# Fitting a nanobody to a greasy helix

An exposed hydrophobic surface offers a binder plenty to bury but few polar groups to fix its orientation. This site on a HIT domain-containing protein from Pseudomonadota posed that problem: a helix bearing leucine, valine and phenylalanine, bordered by a strand, loops and the end of the chain.

Target sequence: MNGFVLDPRLENDSTSIMVTGLCDLRLSRDARWPWLILVPRRAGITEIFELTPLDQVLLAFETELTATALNQITGAAKINIGALGNIVRQLHVHVIARFEGDANWPGPVWGFGRAEPYEDAKRDEFIAKLREALSS

Starting nanobody: QVQLVESGGGMVQPGGSLRLSCAASGFTFSKALLSWVRRAPGKGPEWVSTISRNGNTKNYADSVKGRFTISRDNAKNTLYLQMNSLKPEDTALYYCAAFHFTLPDPHWGQGTQVTVSS

This is the structural model for those sequences.
Amino acid sequence: MNGFVLDPRLENDSTSIMVTGLCDLRLSRDARWPWLILVPRRAGITEIFELTPLDQVLLAFETELTATALNQITGAAKINIGALGNIVRQLHVHVIARFEGDANWPGPVWGFGRAEPYEDAKRDEFIAKLREALSS
Amino acid sequence: QVQLVESGGGMVQPGGSLRLSCAASGFTFSKALLSWVRRAPGKGPEWVSTISRNGNTKNYADSVKGRFTISRDNAKNTLYLQMNSLKPEDTALYYCAAFHFTLPDPHWGQGTQVTVSS
């Protein structure tokens, strides 16, 4: 059919939050930061400029809404946004809540230390809050 | 139920102007990203313009940039497209589309016909 398949490494390293109009929205399994991942559901796309012009605008729209909800729920000092695909080539956009004094502050989250898992109840509670804030 | 109704189409000479409207109901208009898309005879859909929820960000296809202006009135649940300096190539059925964060497919109207000819 449409041929979109989530990269196994994204599946392994994250838990589904919801499917949006464009994306599979996911929570990183690394509990050290509130770390969301938007994966546009388009087969064969590795770069933002490979998306149609409309999909590029939709990605920006969904990134903004995701970042706003994350900031409201967490009270973050800053939101970090980036797309790094050197290892996982499937296009995905990270949206991460940062706090002064959090792990590796003020450096980026990528490549730092070892992931720490969520407790299941805390992960599920956080996912529920995000679903509620993003549902209209 | 979600409803989008376009109006304001018609026949106009090259160089003329038209203003399209799209009246929306059945969803929270102010939370939607809104677009105009057109379909010329025998062609697939072509994106024309998009406007952010609060109206502060507007994007246009290269083919209409500088000639068309998208706007919205959230109090009246209405999307607009001001079309100036119209060309025969602008002849198409014009649809409005509404995109919501949680809906996998956009909502579409029935379209309004714009015909640009001598």
């Amino acid at each position: 059919m449409n041929g979109f398949v989530l990269d196994p490494r994204l599946e392994n390293d994250s838990t589904s939050i919801m499917v949006t109009g464009l994306c599979d929205l996911r929570l990183s399994r690394d509990a050290r930061w509130p770390w969301l991942i938007l994966v546009p559901r388009r087969a064969g796309i590795t770069e933002i400029f490979e998306l149609t012009p409309l999909d590029q605008v939709l990605l920006a729209f969904e990134t903004e809404l995701t970042a706003t909800a994350l900031n409201q729920i967490t009270g973050a000092a800053k939101i970090n946004i980036g797309a790094l695909g050197n290892i996982v080539r499937q296009l995905h956009v990270h949206v991460i809540a940062r706090f002064e004094g959090d792990a590796n502050w003020p450096g980026p989250v990528w490549g730092f230390g070892r992931a720490e898992p969520y407790e299941d109840a805390k992960r599920d509670e956080f996912i529920a809050k995000l679903r509620e804030a993003l549902s209209s | 139920q979600v409803q989008l109704v376009e109006s304001g189409g018609g026949m106009v000479q090259p160089g003329g102007s038209l203003r399209l409207s799209c009246a929306a109901s059945g969803f929270t208009f102010s939370k939607a990203l809104l677009s105009w898309v057109r379909r010329a005879p025998g062609k697939g859909p072509e994106w024309v313009s998009t406007i952010s929820r609060n109206g502060n960000t507007k994007n246009y296809a290269d083919s209409v940039k500088g000639r068309f202006t998208i706007s919205r009135d959230n109090a009246k649940n209405t999307l607009y497209l001001q079309m100036n300096s119209l060309k025969p190539e602008d002849t198409a059925l014009y649809y409005c589309a509404a995109f919501h964060f949680t809906l996998p497919d956009p909502h579409w109207g029935q379209g309004t016909q714009v015909t640009v000819s001598s």

All structures and binding outcomes here were computed rather than measured. Each variant was built on and compared with the reference, the best design up to that point. Mutated residues always belong to the nanobody, and numbering is sequential along each chain, not an antibody scheme.

## 1. Threonine 50 to isoleucine

In CDR2, Thr50 rested against the target's Val57. Relative to the reference, isoleucine weakened the predicted association. No reliable pose emerged, perhaps because the larger side chain did not fit.

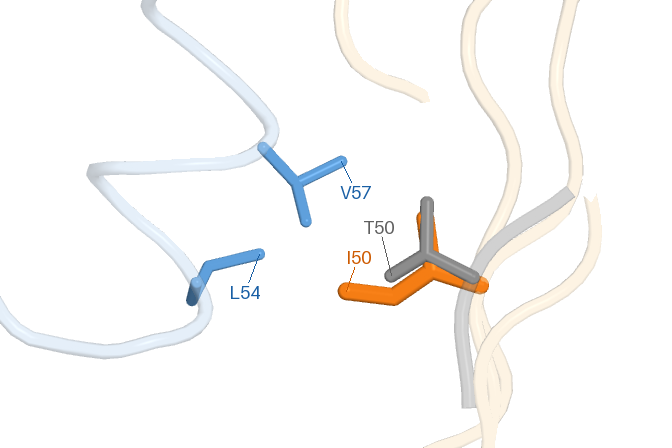
Threonine 50 (gray) to isoleucine (orange), with target Leu54 and Val57 in blue. Throughout, dashed lines are the polar contacts of just the one model drawn; the discussion ignores those that don't recur across predictions.

## 2. Lysine 31 to threonine and asparagine 59 to methionine

Lys31 in CDR1 grazed the target's Phe61 and Ser136, while Asn59 in CDR2 lay against its Val57. The modelled variant looked neither better nor worse than the reference and was set aside. Thr31 still brushed target Phe61 and Met59 kept the Val57 contact, so the packing changed little.

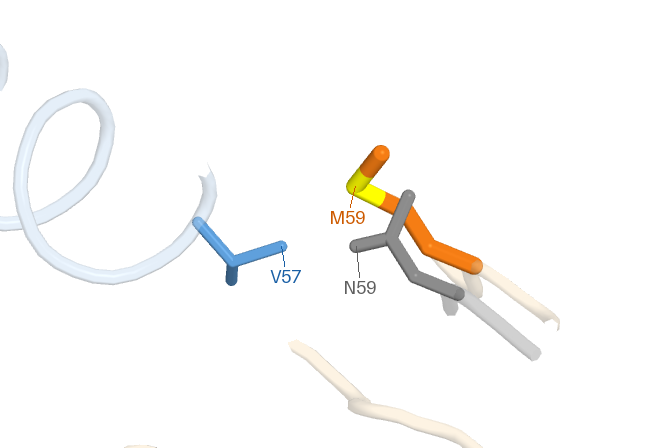
Asparagine 59 to methionine, beside target Val57.

## 3. Leucine 33 to tyrosine and serine 35 to glycine

In CDR1, Leu33 met the target's Phe61, and Ser35 just reached its Leu54. I read the prediction as a large loss for binding. The variant could not be placed with confidence. Burying a hydroxyl or loosening the backbone with glycine might have been costly, but the mutations were not separated.

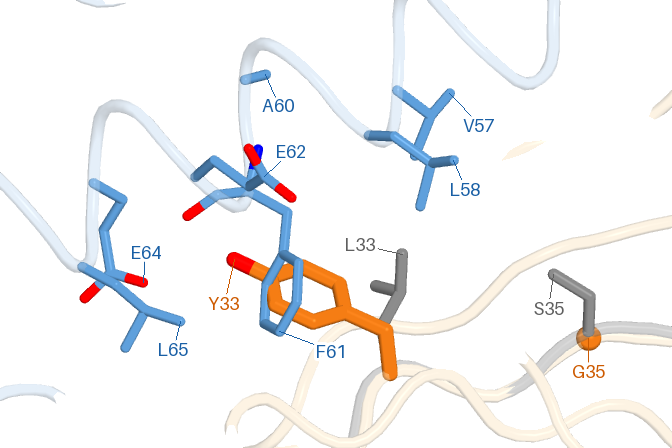
Leucine 33 to tyrosine and serine 35 to glycine, overlaid on the reference pose near target Leu58, Phe61 and Leu65.

## 4. Leucine 33 to phenylalanine and phenylalanine 99 to histidine

Leu33 touched the target's Phe61, while Phe99 in CDR3 covered its Leu54 and Leu58. Together, the mutations were expected to raise affinity, and this variant became the reference.

Phe33 spanned target Leu58, Phe61 and Leu65, and His99 kept both leucine contacts. The nanobody's Trp47 gained target Val57, and its Ser52 and Thr57 gained Phe61, although its Arg53 lost Phe61 and a salt bridge to target Glu64. Broader coverage of the helix plausibly helped, but this comparison could not credit either mutation alone.

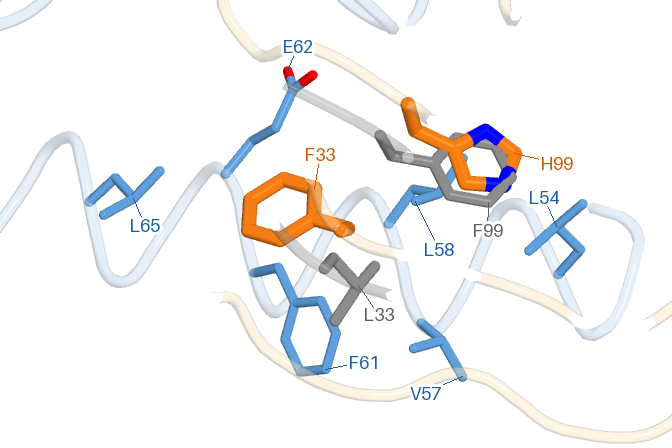
Leucine 33 to phenylalanine and phenylalanine 99 to histidine, with target Leu54, Leu58, Phe61 and Leu65.

## 5. Threonine 50 to leucine

Thr50 now touched the target's Val57 and Phe61. In the prediction, the leucine variant performed worse than the reference. Leu50 additionally reached target Leu54 and Leu58, but the nanobody's Lys31 lost a hydrogen bond to the backbone of target Ser136. The extra bulk may have bought local contacts at the expense of the wider fit.

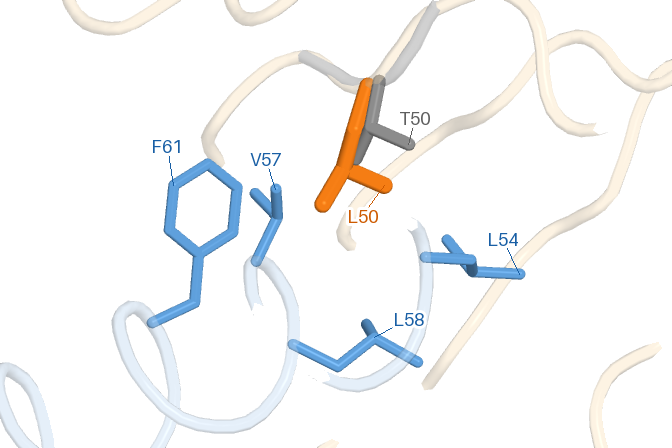
Threonine 50 to leucine, among target Leu54, Val57, Leu58 and Phe61.

## 6. Phenylalanine 101 to leucine

Phe101 in CDR3 nestled among the target's Met18, Thr20, Glu62, Leu65 and Leu134, with a backbone-to-backbone hydrogen bond to its Gly21. With leucine, computed binding came out far weaker. There was no dependable pose, suggesting that a smaller, branched side chain could not replace the flat ring.

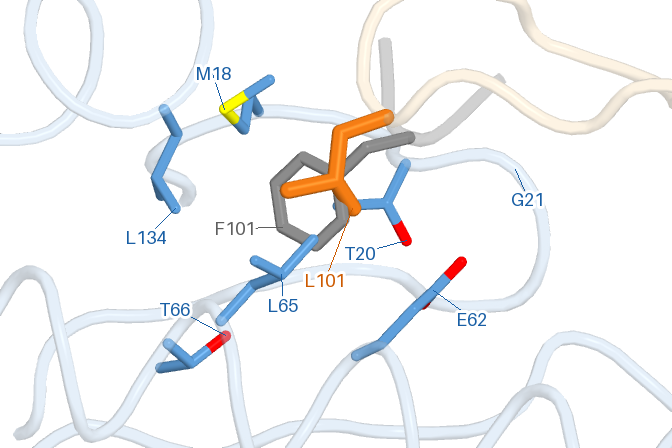
Phenylalanine 101 to leucine, near target Met18, Thr20, Leu65 and Leu134.

## 7. Phenylalanine 33 to isoleucine

Phe33 lay across the target's Leu58, Phe61 and Leu65. Isoleucine weakened the modelled association relative to the reference. Only the Phe61 contact survived, probably because the shorter side chain could not reach the flanking leucines.

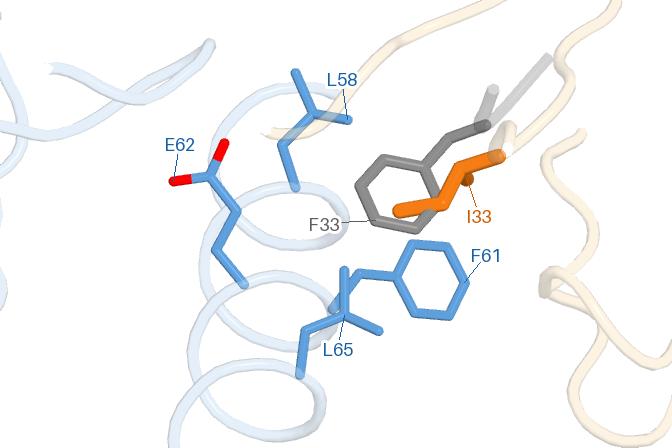
Phenylalanine 33 to isoleucine, facing target Leu58, Phe61 and Leu65.

## 8. Phenylalanine 101 to serine

The Phe101 ring bridged the target's Met18, Leu65 and Leu134. Computationally, the serine variant looked like a far worse binder than the reference. Its placement was uncertain, and a small polar side chain would presumably leave that hydrophobic space empty.

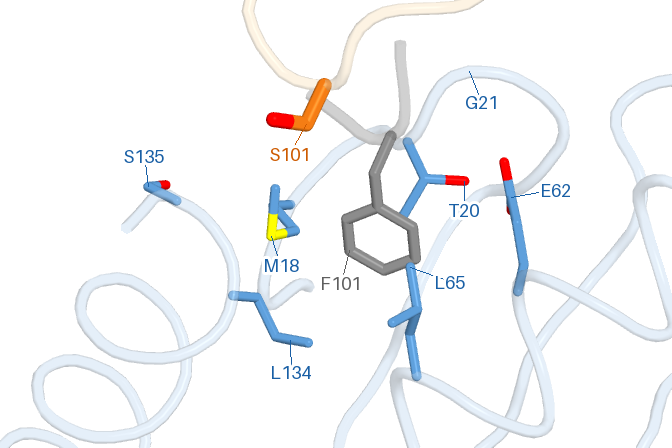
Phenylalanine 101 to serine, overlaid on the reference pose near target Met18, Leu65 and Leu134.

## 9. Leucine 103 to glutamate

Leu103 in CDR3 only skimmed the target's Thr20 and Gly21. As I see it, glutamate was a predicted gain for binding, and it was carried forward. Glu103 touched the same residues just as lightly, so the contacts did not explain the gain. A charged group may simply have suited this edge position better.

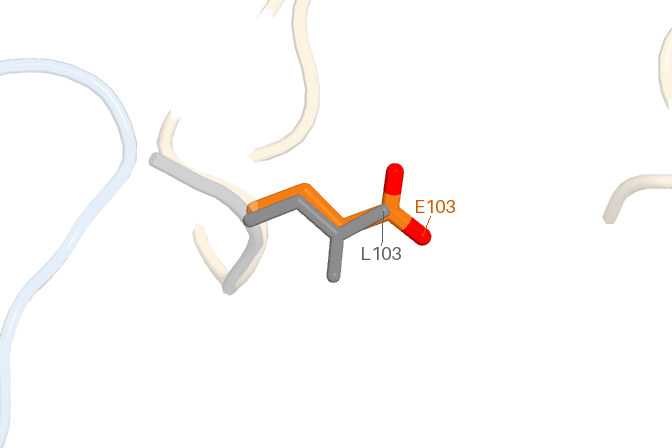
Leucine 103 to glutamate, with no target residue close enough to draw.

## 10. Threonine 50 to tryptophan

Thr50 sat against the target's Val57 and Phe61. Tryptophan was expected to lower affinity sharply. No convincing pose was found. With isoleucine and leucine also unfavorable, limited room seemed the likeliest reason.

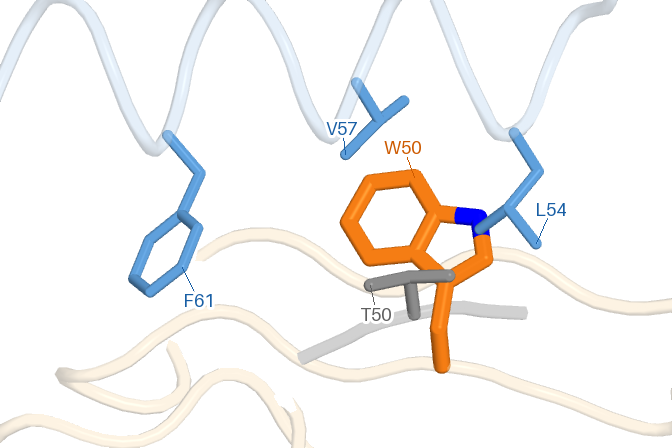
Threonine 50 to tryptophan, beside target Leu54, Val57 and Phe61.

## 11. Phenylalanine 33 to tyrosine and phenylalanine 101 to isoleucine

Phe33 covered the target's Leu58, Phe61 and Leu65, and Phe101 occupied the neighboring patch around its Met18. The variant was predicted to perform far worse than the reference. Tyr33 lost target Leu58. Ile101 kept target Thr20, Leu65 and the Gly21 hydrogen bond but lost Met18, Glu62 and Leu134. Thinner packing at either position could have contributed.

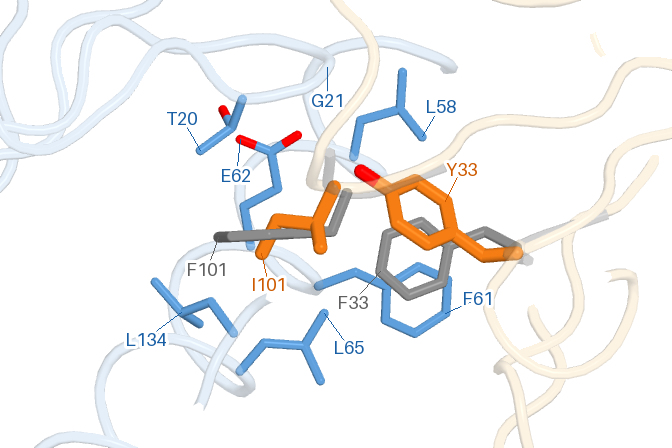
Phenylalanine 33 to tyrosine and phenylalanine 101 to isoleucine, with target Thr20, Leu58, Phe61 and Leu65.

## 12. Serine 52 to tyrosine

Ser52 in CDR2 was tucked against the target's Phe61. With tyrosine, predicted binding came out much weaker than for the reference. The model offered no trustworthy pose, possibly because the ring crowded a spot where serine fitted closely.

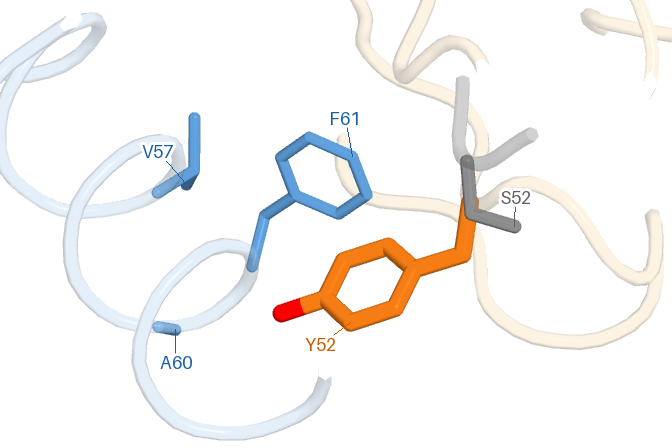
Serine 52 to tyrosine, near target Val57, Ala60 and Phe61.

## 13. Histidine 100 to methionine

His100 in CDR3 made only glancing contact with the target's Gly21. Methionine strengthened the computed association, and this variant became the reference. Met100 was just as marginal a contact, leaving the improvement unexplained.

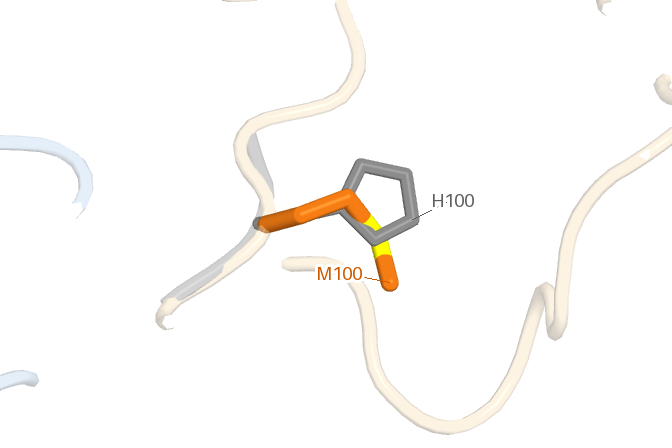
Histidine 100 to methionine, with no target residue within drawing range.

## 14. Isoleucine 51 to leucine

Ile51 in CDR2 scarcely reached the target's Phe61. In the model, the variant looked no better or worse than the reference, which stayed unchanged. Leu51 kept the same faint contact, consistent with a conservative swap away from the main packing.

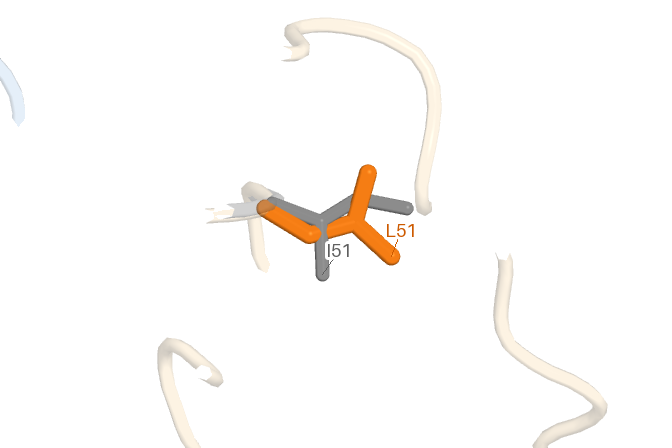
Isoleucine 51 to leucine, with no target residue near enough to show.

## 15. Phenylalanine 33 to leucine

This mutation restored the starting residue where Phe33 spanned the target's Leu58, Phe61 and Leu65. By my reading, it was a predicted loss for binding.

Leu33 held only Phe61. The contacts gained in variant 4 by the nanobody's Trp47, Ser52 and Thr57 disappeared, while its Arg53 recovered target Phe61 and the Glu64 salt bridge. Because His99 remained, this isolated a benefit of Phe33, whose packing apparently outweighed the salt bridge.

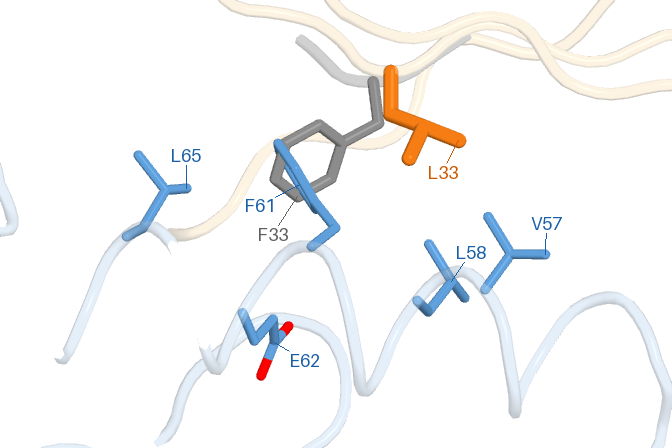
Phenylalanine 33 to leucine, with target Val57, Leu58, Phe61 and Leu65.

## 16. Histidine 99 to tyrosine

His99 leaned on the target's Leu54 and Leu58. Tyrosine was expected to lower affinity. Tyr99 retained only Leu58. Since both phenylalanine and histidine had reached the pair, the added hydroxyl may have been hard to accommodate.

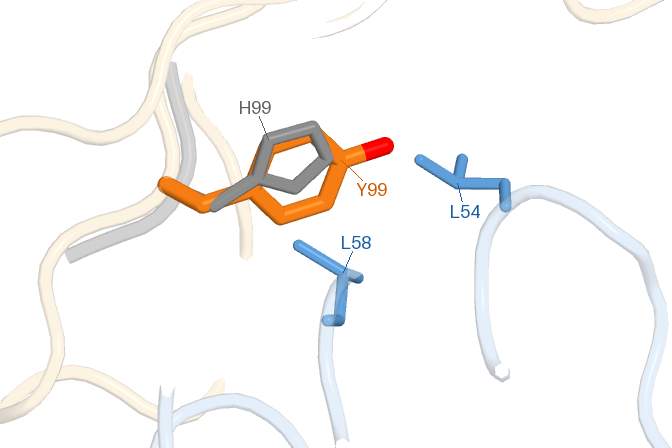
Histidine 99 to tyrosine, beside target Leu54 and Leu58.

## 17. Proline 104 to asparagine

Pro104 in CDR3 lightly brushed the target's Val19, Thr20, Gly21 and Arg41. The asparagine variant performed worse than the reference in the calculation. Those faint contacts persisted, but the nanobody's Thr102 lost target Met18, suggesting that proline's rigidity had helped shape the loop.

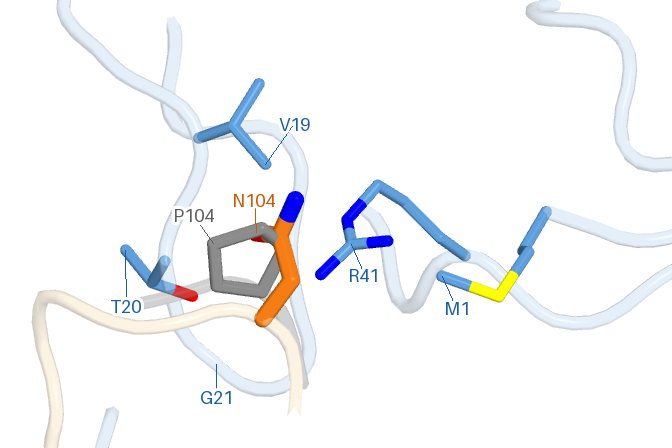
Proline 104 to asparagine, near target Val19, Thr20, Gly21 and Arg41.

## What this target wants from a binder

The best design carried leucine 33 to phenylalanine, phenylalanine 99 to histidine, histidine 100 to methionine and leucine 103 to glutamate. It was predicted to bind far better than the start, with a confidently modelled interface.

Final nanobody: QVQLVESGGGMVQPGGSLRLSCAASGFTFSKAFLSWVRRAPGKGPEWVSTISRNGNTKNYADSVKGRFTISRDNAKNTLYLQMNSLKPEDTALYYCAAHMFTEPDPHWGQGTQVTVSS

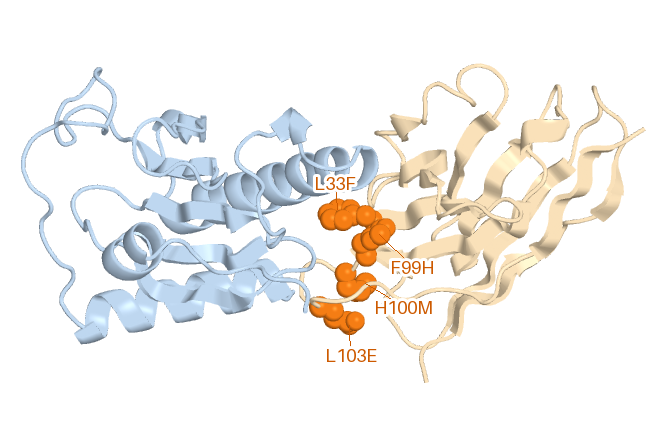
The final complex, with the target pale blue, the nanobody pale orange and the mutated side chains as orange spheres.

The predictions favored two phenylalanines at the heart of the interface. The nanobody's Phe33 covered target Leu58, Phe61 and Leu65, while its Phe101 sat among target Met18, Thr20, Glu62, Leu65 and Leu134. Around them, the nanobody's small Thr50 and Ser52 fitted against the helix, supported by Trp47 and His99, though histidine's advantage over phenylalanine was never isolated.

Hydrogen bonds ran to the target's backbone, from the nanobody's Phe101 and Glu103 to Gly21, and from its Lys31 to Ser135 and Ser136. At the margins of CDR3, the predictions preferred Met100, Glu103 and Pro104 despite little direct packing.

They argued against smaller side chains at 33 or 101, added bulk at 50 or 52, and tyrosine at 99. On this greasy surface, extra hydrophobic bulk appeared to help only where its shape fitted.